# Nanobody swaps against an E. coli FimD/PapC C-terminal domain

The target, a FimD/PapC C-terminal domain-containing protein from Escherichia coli: MLNITAANGKSIPFAAEVYQGEVMIGSMGQGGQAFVRGINDSGELIVRWYENNQTIDCKLHYQFPAQPQTLGSTNTLLLNNLTCQVANH

The starting nanobody, numbered sequentially along its chain: QVQLVESGGGLVQAGGSLRLSCTASGRTFSSLNMAWFRQAPGKERDRVSAITSFFGTTWYHDSVKGRFTISRDNAKNTVYLQMNSLKPEDTAVYYCAAAPYGAGSYDRGYYYWGQGTQVTVSS

Co-folded model of the target and the binder:
């Protein structure tokens, strides 16, 4: 699970798509939480949504620590305090 | 191209339960983001709950969180809304809505709508 906010403090909308390269690996849930599958130990993600008839791409870099936190007994990895930067292209 | 048919509405006493169903046809259901909306007379239509395609991520309006549960069954092309601990203020016409992923972000709204099913909660 990833906890992601946009650098400008805006809420990322529900169902925003999370991409690793060209592959959608998850979607944004309620409260800035994203459950993802097939994530690497580190790298770059794009959080993508539509706003005012424009596609918004929000880029982040992440790294799991050597001893990552997990949620409960399911071994779901947790990474908090991720911030993405909106790219105007 | 997508047709949505709701069922499961009716009259129930406060504190009771209902399960709504919405069956989709005409397109691959597993690629659709699905939602339930409701509209009471004289009020705006509000989103009650939503579920994404592929990853099944859920959303709940604060007024229903903890009481309502959305789920989907891709083998039956069906989305469900389990409504527990119903209150008179839950009385409304409930609508199933759908959008394709990537093309129908929530900022753009939902493209496909059912005809609605009435839910009436009596005190």
């Amino acid at each position: 699970m990833l906890n992601i906010t946009a650098a400008n403090g805006k809420s990322i909308p529900f169902a925003a798509e999370v991409y690793q390269g060209e592959v959608m690996i998850g979607s944004m849930g309620q409260g800035g939480q994203a459950f993802v599958r097939g994530i690497n130990d580190s790298g770059e993600l794009i959080v993508r949504w539509y706003e005012n008839n424009q596609t918004i791409d929000c880029k982040l870099h992440y790294q799991f620590p050597a001893q990552p936190q997990t949620l409960g007994s399911t071994n779901t990895l947790l990474l908090n305090n991720l911030t993405c930067q909106v790219a105007n292209h | 191209q997508v047709q949505l048919v709701e069922s499961g509405g009716g009259l129930v006493q406060a504190g009771g339960s209902l399960r709504l169903s919405c069956t989709a046809s005409g397109r691959t259901f597993s690629s659709l983001n699905m939602a339930w909306f409701r509209q009471a007379p004289g009020k705006e239509r509000d989103r009650v709950s939503a579920i994404t395609s592929f990853f099944g991520t859920t959303w709940y309006h604060d007024s229903v969180k903890g009481r309502f549960t959305i789920s989907r069954d891709n083998a039956k092309n069906t989305v469900y809304l389990q409504m527990n601990s119903l209150k008179p203020e839950d009385t409304a016409v409930y609508y199933c809505a759908a959008a394709p992923y990537g093309a129908g972000s929530y900022d753009r709204g939902y493209y496909y709508w059912g005809q609605g099913t009435q839910v009436t909660v009596s005190s």

All structures and outcomes described here were predicted by computer, not measured in the laboratory.

## T57→F and Y101→H

The first candidate paired T57→F in CDR2 with Y101→H in CDR3, and the modelled interface deteriorated. Originally, T57 had rested against the target's F14 and hydrogen-bonded to its S27, while Y101 lay against target M24. The candidate could not be placed reliably on the target, so neither swap could be singled out. The starting design remained the template, the best design so far.

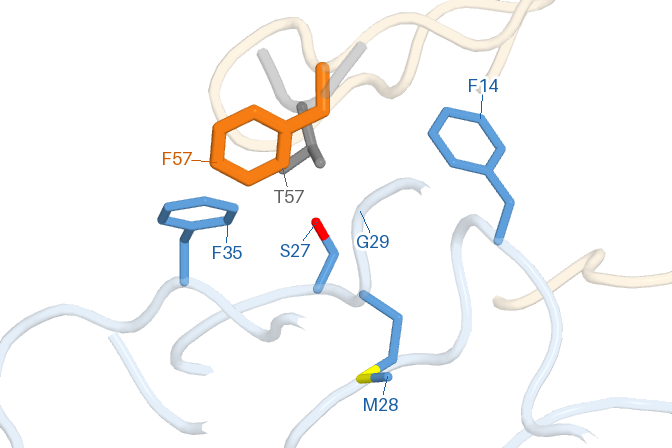
T57→F near target F14, S27 and F35, with the old side chain gray, the new one orange and target residues blue. Dashes in these pictures mark polar contacts in a single prediction; only those that persist from model to model count as bonds in the text.

## T57→L

Swapping T57→L was predicted to strengthen binding. Leucine gave up threonine's hydrogen bond but lay against target F14, S27 and F35. The binder's T52 also lost its bond to S27, while F54 gained contact with target I25 and G26, and F55 shifted toward target F35. Covering this largely nonpolar patch apparently outweighed the lost polar bonds. This candidate became the template.

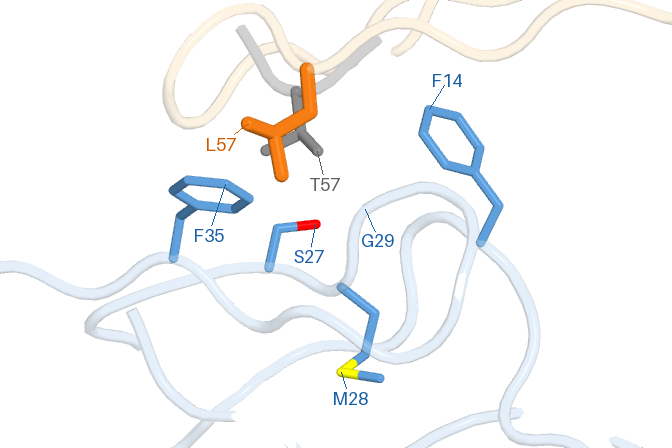
T57→L beside target F14, S27 and F35.

## W59→A and Y106→W

With W59→A in CDR2 and Y106→W in CDR3, the modelled interface deteriorated. Alanine still reached target F14 and Q30, but offered far less surface than tryptophan. Y106 had only grazed target Y50, whereas W106 met target F14. The new ring may not have compensated for the one removed, although the swaps were not separated. Both were dropped.

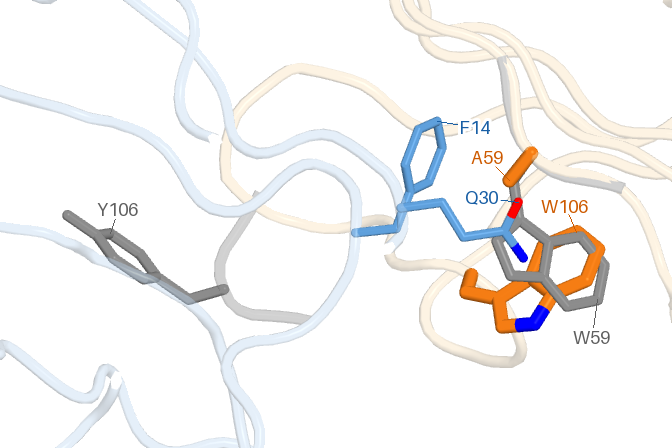
Y106→W and W59→A with target F14 and Q30, the old binder overlaid on the new pose.

## F55→L, Y101→R and A103→G

Combining F55→L in CDR2 with Y101→R and A103→G in CDR3 improved the modelled interface. F55 had touched target F35, V36 and R37, of which leucine kept only F35. Y101 had rested on target E17 and M24, while arginine merely brushed these and Y19. G103 came lightly against target A15 and Y50, where alanine had made no lasting contact. The binder's R108 lost target Y50.

These mostly thinner contacts did not explain the gain, and no single swap could be credited. All three entered the template.

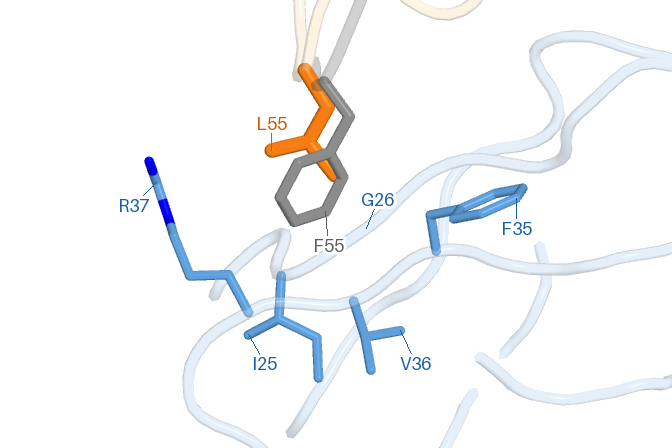
F55→L near target F35, V36 and R37.

## F54→V and L55→Y

The CDR2 swaps F54→V and L55→Y were together predicted to weaken binding. F54 had spanned target M24, I25 and G26, but the shorter valine reached only M24. Tyrosine extended beyond leucine's contact with target F35 to I25, G26 and R37, and hydrogen-bonded to the I25 backbone. It thus took over ground that F54 had covered, without a net benefit. The template was retained.

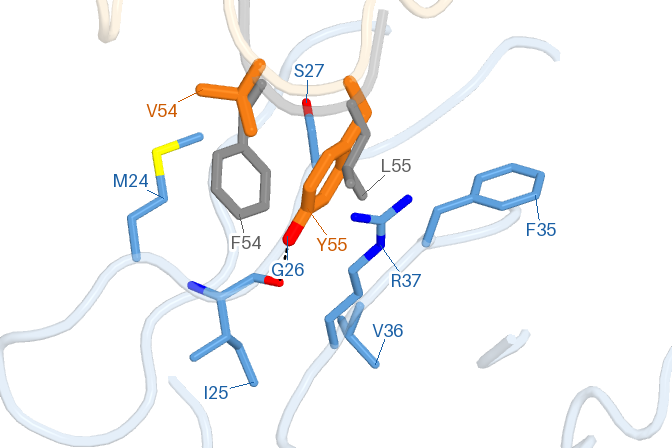
L55→Y and F54→V with target M24, I25, G26, F35 and R37.

## L55→Y

Made alone, L55→Y caused the modelled interface to deteriorate. Tyrosine kept target F35, added V36 and R37, and hydrogen-bonded to the backbone of both additions. The richer contacts did not account for the result. Possibly the bonds failed to repay the cost of stripping water from a hydroxyl group and accommodating a ring. Leucine stayed.

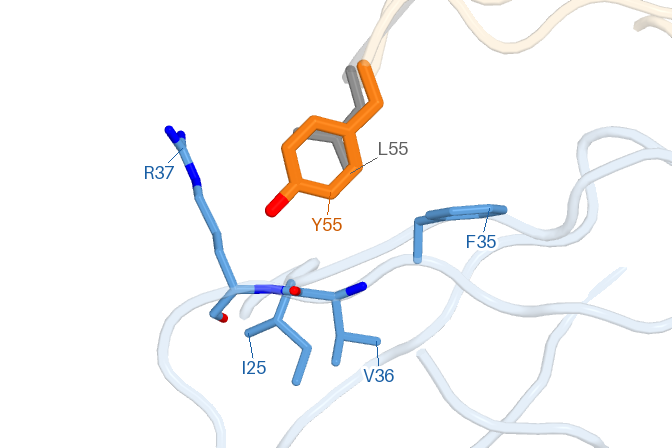
L55→Y beside target F35, V36 and R37.

## A50→I

Weaker binding was predicted for A50→I in CDR2. Both side chains touched target F14 and nothing else, so the extra bulk found no new partner. Branched isoleucine may have crowded a space that alanine's methyl group already filled. The swap was discarded.

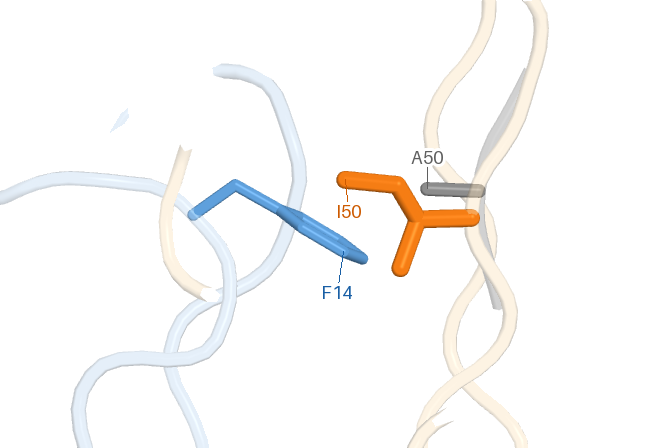
A50→I next to target F14.

## L57→M

L57→M left the modelled interface essentially unchanged. Methionine preserved leucine's contacts with target S27 and F35 and also reached G29. Either aliphatic side chain seemed to suit this patch, and the template kept leucine.

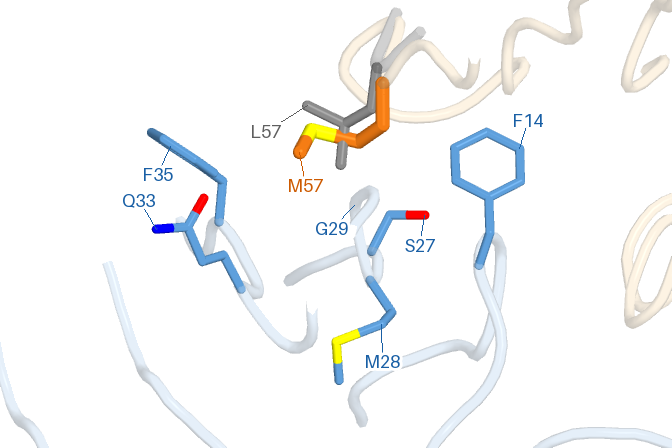
L57→M near target S27, G29 and F35.

## A50→F

The swap A50→F was predicted to weaken binding greatly. Alanine had sat against target F14, but with phenylalanine no dependable arrangement of the complex emerged. Together with the isoleucine result, this suggested a tight space in which greater bulk carried a greater penalty. Alanine was kept.

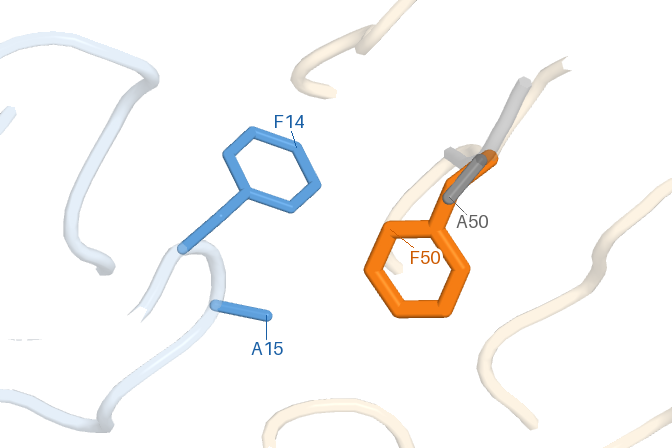
A50→F with target F14 and A15.

## G103→L

Predicted binding held about level with G103→L in CDR3. Glycine had skimmed target A15 and Y50. Leucine settled against that tyrosine, as did the binder's Y106. The added nonpolar contact brought no clear advantage, and the template stayed as it was.

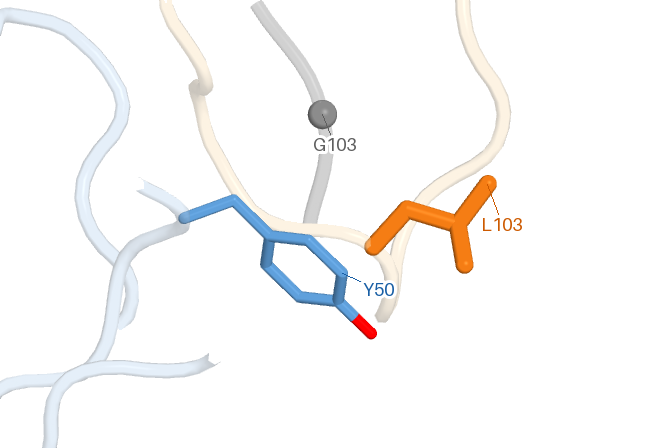
G103→L by target Y50, the old binder overlaid on the new pose.

## G104→I

The CDR3 swap G104→I made little difference to the modelled interface. Glycine had lightly touched target F14 and A15, and isoleucine only grazed F14. Its side chain probably lay mostly outside the interface. It was not adopted.

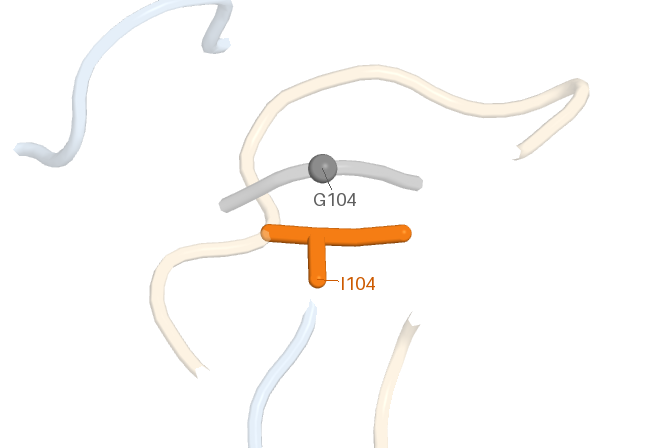
G104→I, with no target residue near enough to draw.

## T52→L

With T52→L in CDR2, predicted binding was much the same. Leucine met target F14 and A15, just as threonine had. Nearby, the binder's F54 traded target M24 for S27, F35 and V36, while L55 lost target F35. The loop appeared to redistribute its contacts to accommodate the larger residue. Threonine remained.

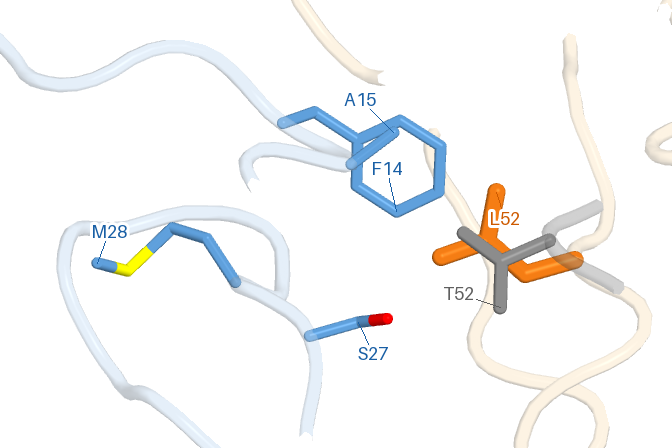
T52→L near target F14, A15 and S27.

## Y106→G and Y111→D

The modelled interface improved when Y106→G and Y111→D were made together in CDR3. Y106 had rested on target P13, a contact that glycine gave up, and neither residue at 111 touched the target consistently. However, the binder's R101 gained a hydrogen bond to target N53. The benefit may have been indirect, with the loop settling differently, but it could not be assigned to either swap. Both were carried into the template.

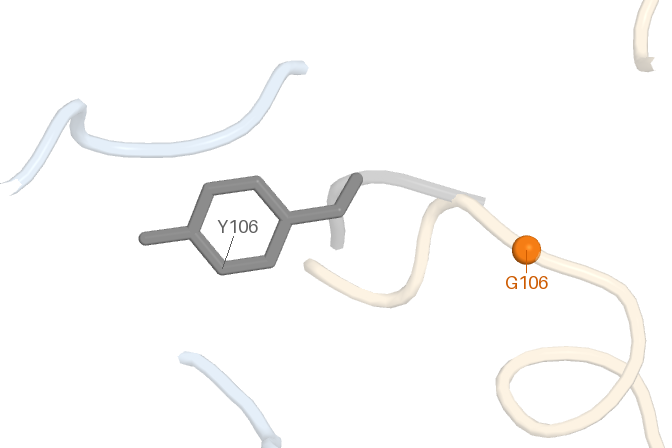
Y106→G, with the old binder overlaid on the new pose and no target residue near enough to draw.

## F54→R, L55→A and R101→Y

After F54→R, L55→A and R101→Y, the modelled interface deteriorated sharply. Arginine at 54 held target M24 but lost I25 and G26. Alanine gave up leucine's contacts with target F35 and R37. Tyrosine at 101 still lay against target Y50 but lacked the hydrogen bond to N53. Losses in both loops probably added up, though their shares were unknown. None of these swaps was kept.

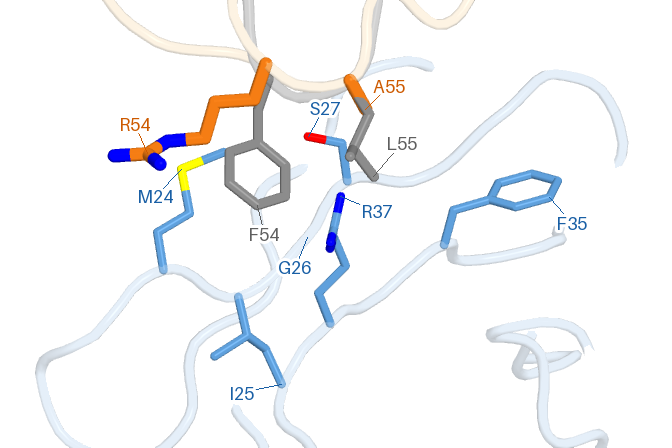
F54→R and L55→A with target M24, I25, G26, F35 and R37.

## L57→F

L57→F was predicted to weaken binding. Leucine had bridged target F14, S27 and F35, whereas phenylalanine touched only F35, and the binder's L55 lost its own contact with that residue. A rigid ring seemed to fit less well than leucine or methionine, consistent with the first candidate. The template was unchanged.

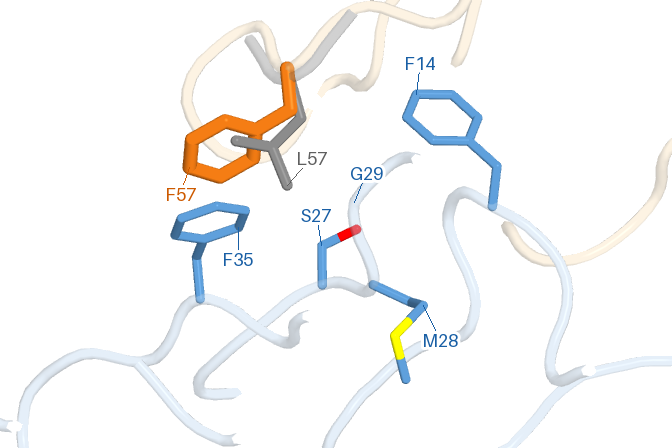
L57→F among target F14, S27 and F35.

## F54→S and G102→I

A large deterioration of the modelled interface followed F54→S in CDR2 with G102→I in CDR3. Serine only brushed target M24 and S27, leaving the stretch that F54 had covered. Isoleucine touched target A15, but glycine's backbone hydrogen bond to target E17 disappeared. So did the bonds from binder R101 to target N53 and between the backbones of binder G103 and target A15. A branched residue may have disturbed the loop's close approach, although the missing ring could also explain the decline. Both swaps were rejected.

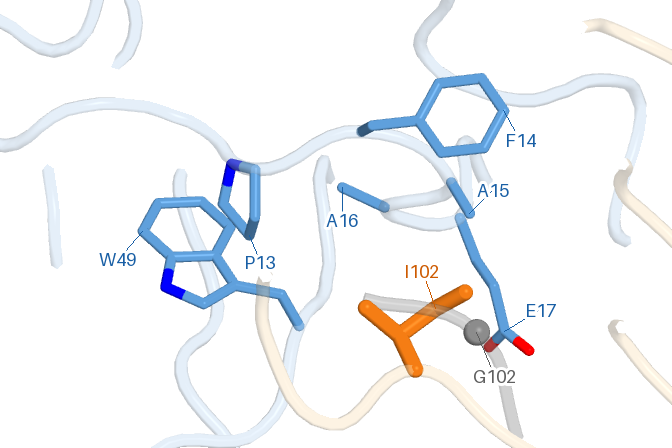
G102→I near target F14, A15 and E17.

## The final design

The best design carried F55→L, T57→L, Y101→R, A103→G, Y106→G and Y111→D. Its modelled interface was greatly improved over the start, and was predicted with moderate confidence.

Final sequence: QVQLVESGGGLVQAGGSLRLSCTASGRTFSSLNMAWFRQAPGKERDRVSAITSFLGLTWYHDSVKGRFTISRDNAKNTVYLQMNSLKPEDTAVYYCAAAPRGGGSGDRGYDYWGQGTQVTVSS

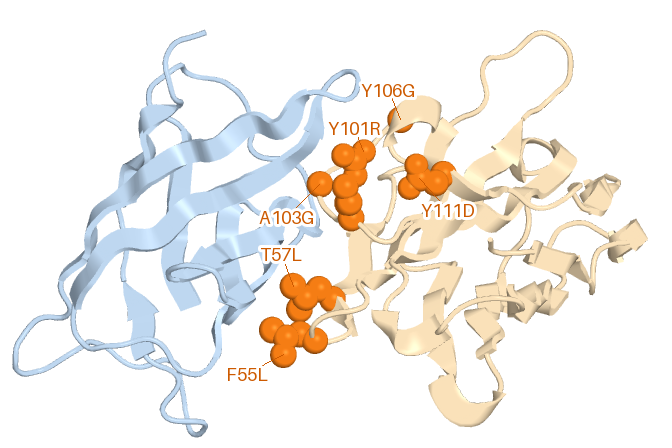
The final complex, with the target pale blue, the binder pale orange and side chains differing from the start as orange spheres.

## What the predictions favored

The predictions favored a closely fitted, largely nonpolar CDR2. Binder positions 50, 52, 57 and 59 surrounded target F14. Position 50 needed to stay small, 52 accepted threonine or leucine, and 57 did best with leucine or methionine, which also reached target S27 and F35. Leucine at 55 suited target F35 and R37. Phenylalanine at 54, along target M24 to G26, and tryptophan at 59, against F14 and Q30, seemed worth keeping, although both were replaced only alongside other swaps.

Hydrogen bonds completed the modelled interface: from the backbone of framework Y60 to target Q30, from the backbones of G102 and G103 to target E17 and A15, and from R101 to target N53. This argued for keeping arginine at 101 and, tentatively, glycine at 102. Larger residues at 103 and 104 were tolerated without benefit.

The swaps to avoid were added bulk at 50, tyrosine at 55 and phenylalanine at 57. On this target, a side chain's fit appeared to matter more than how many contacts it made.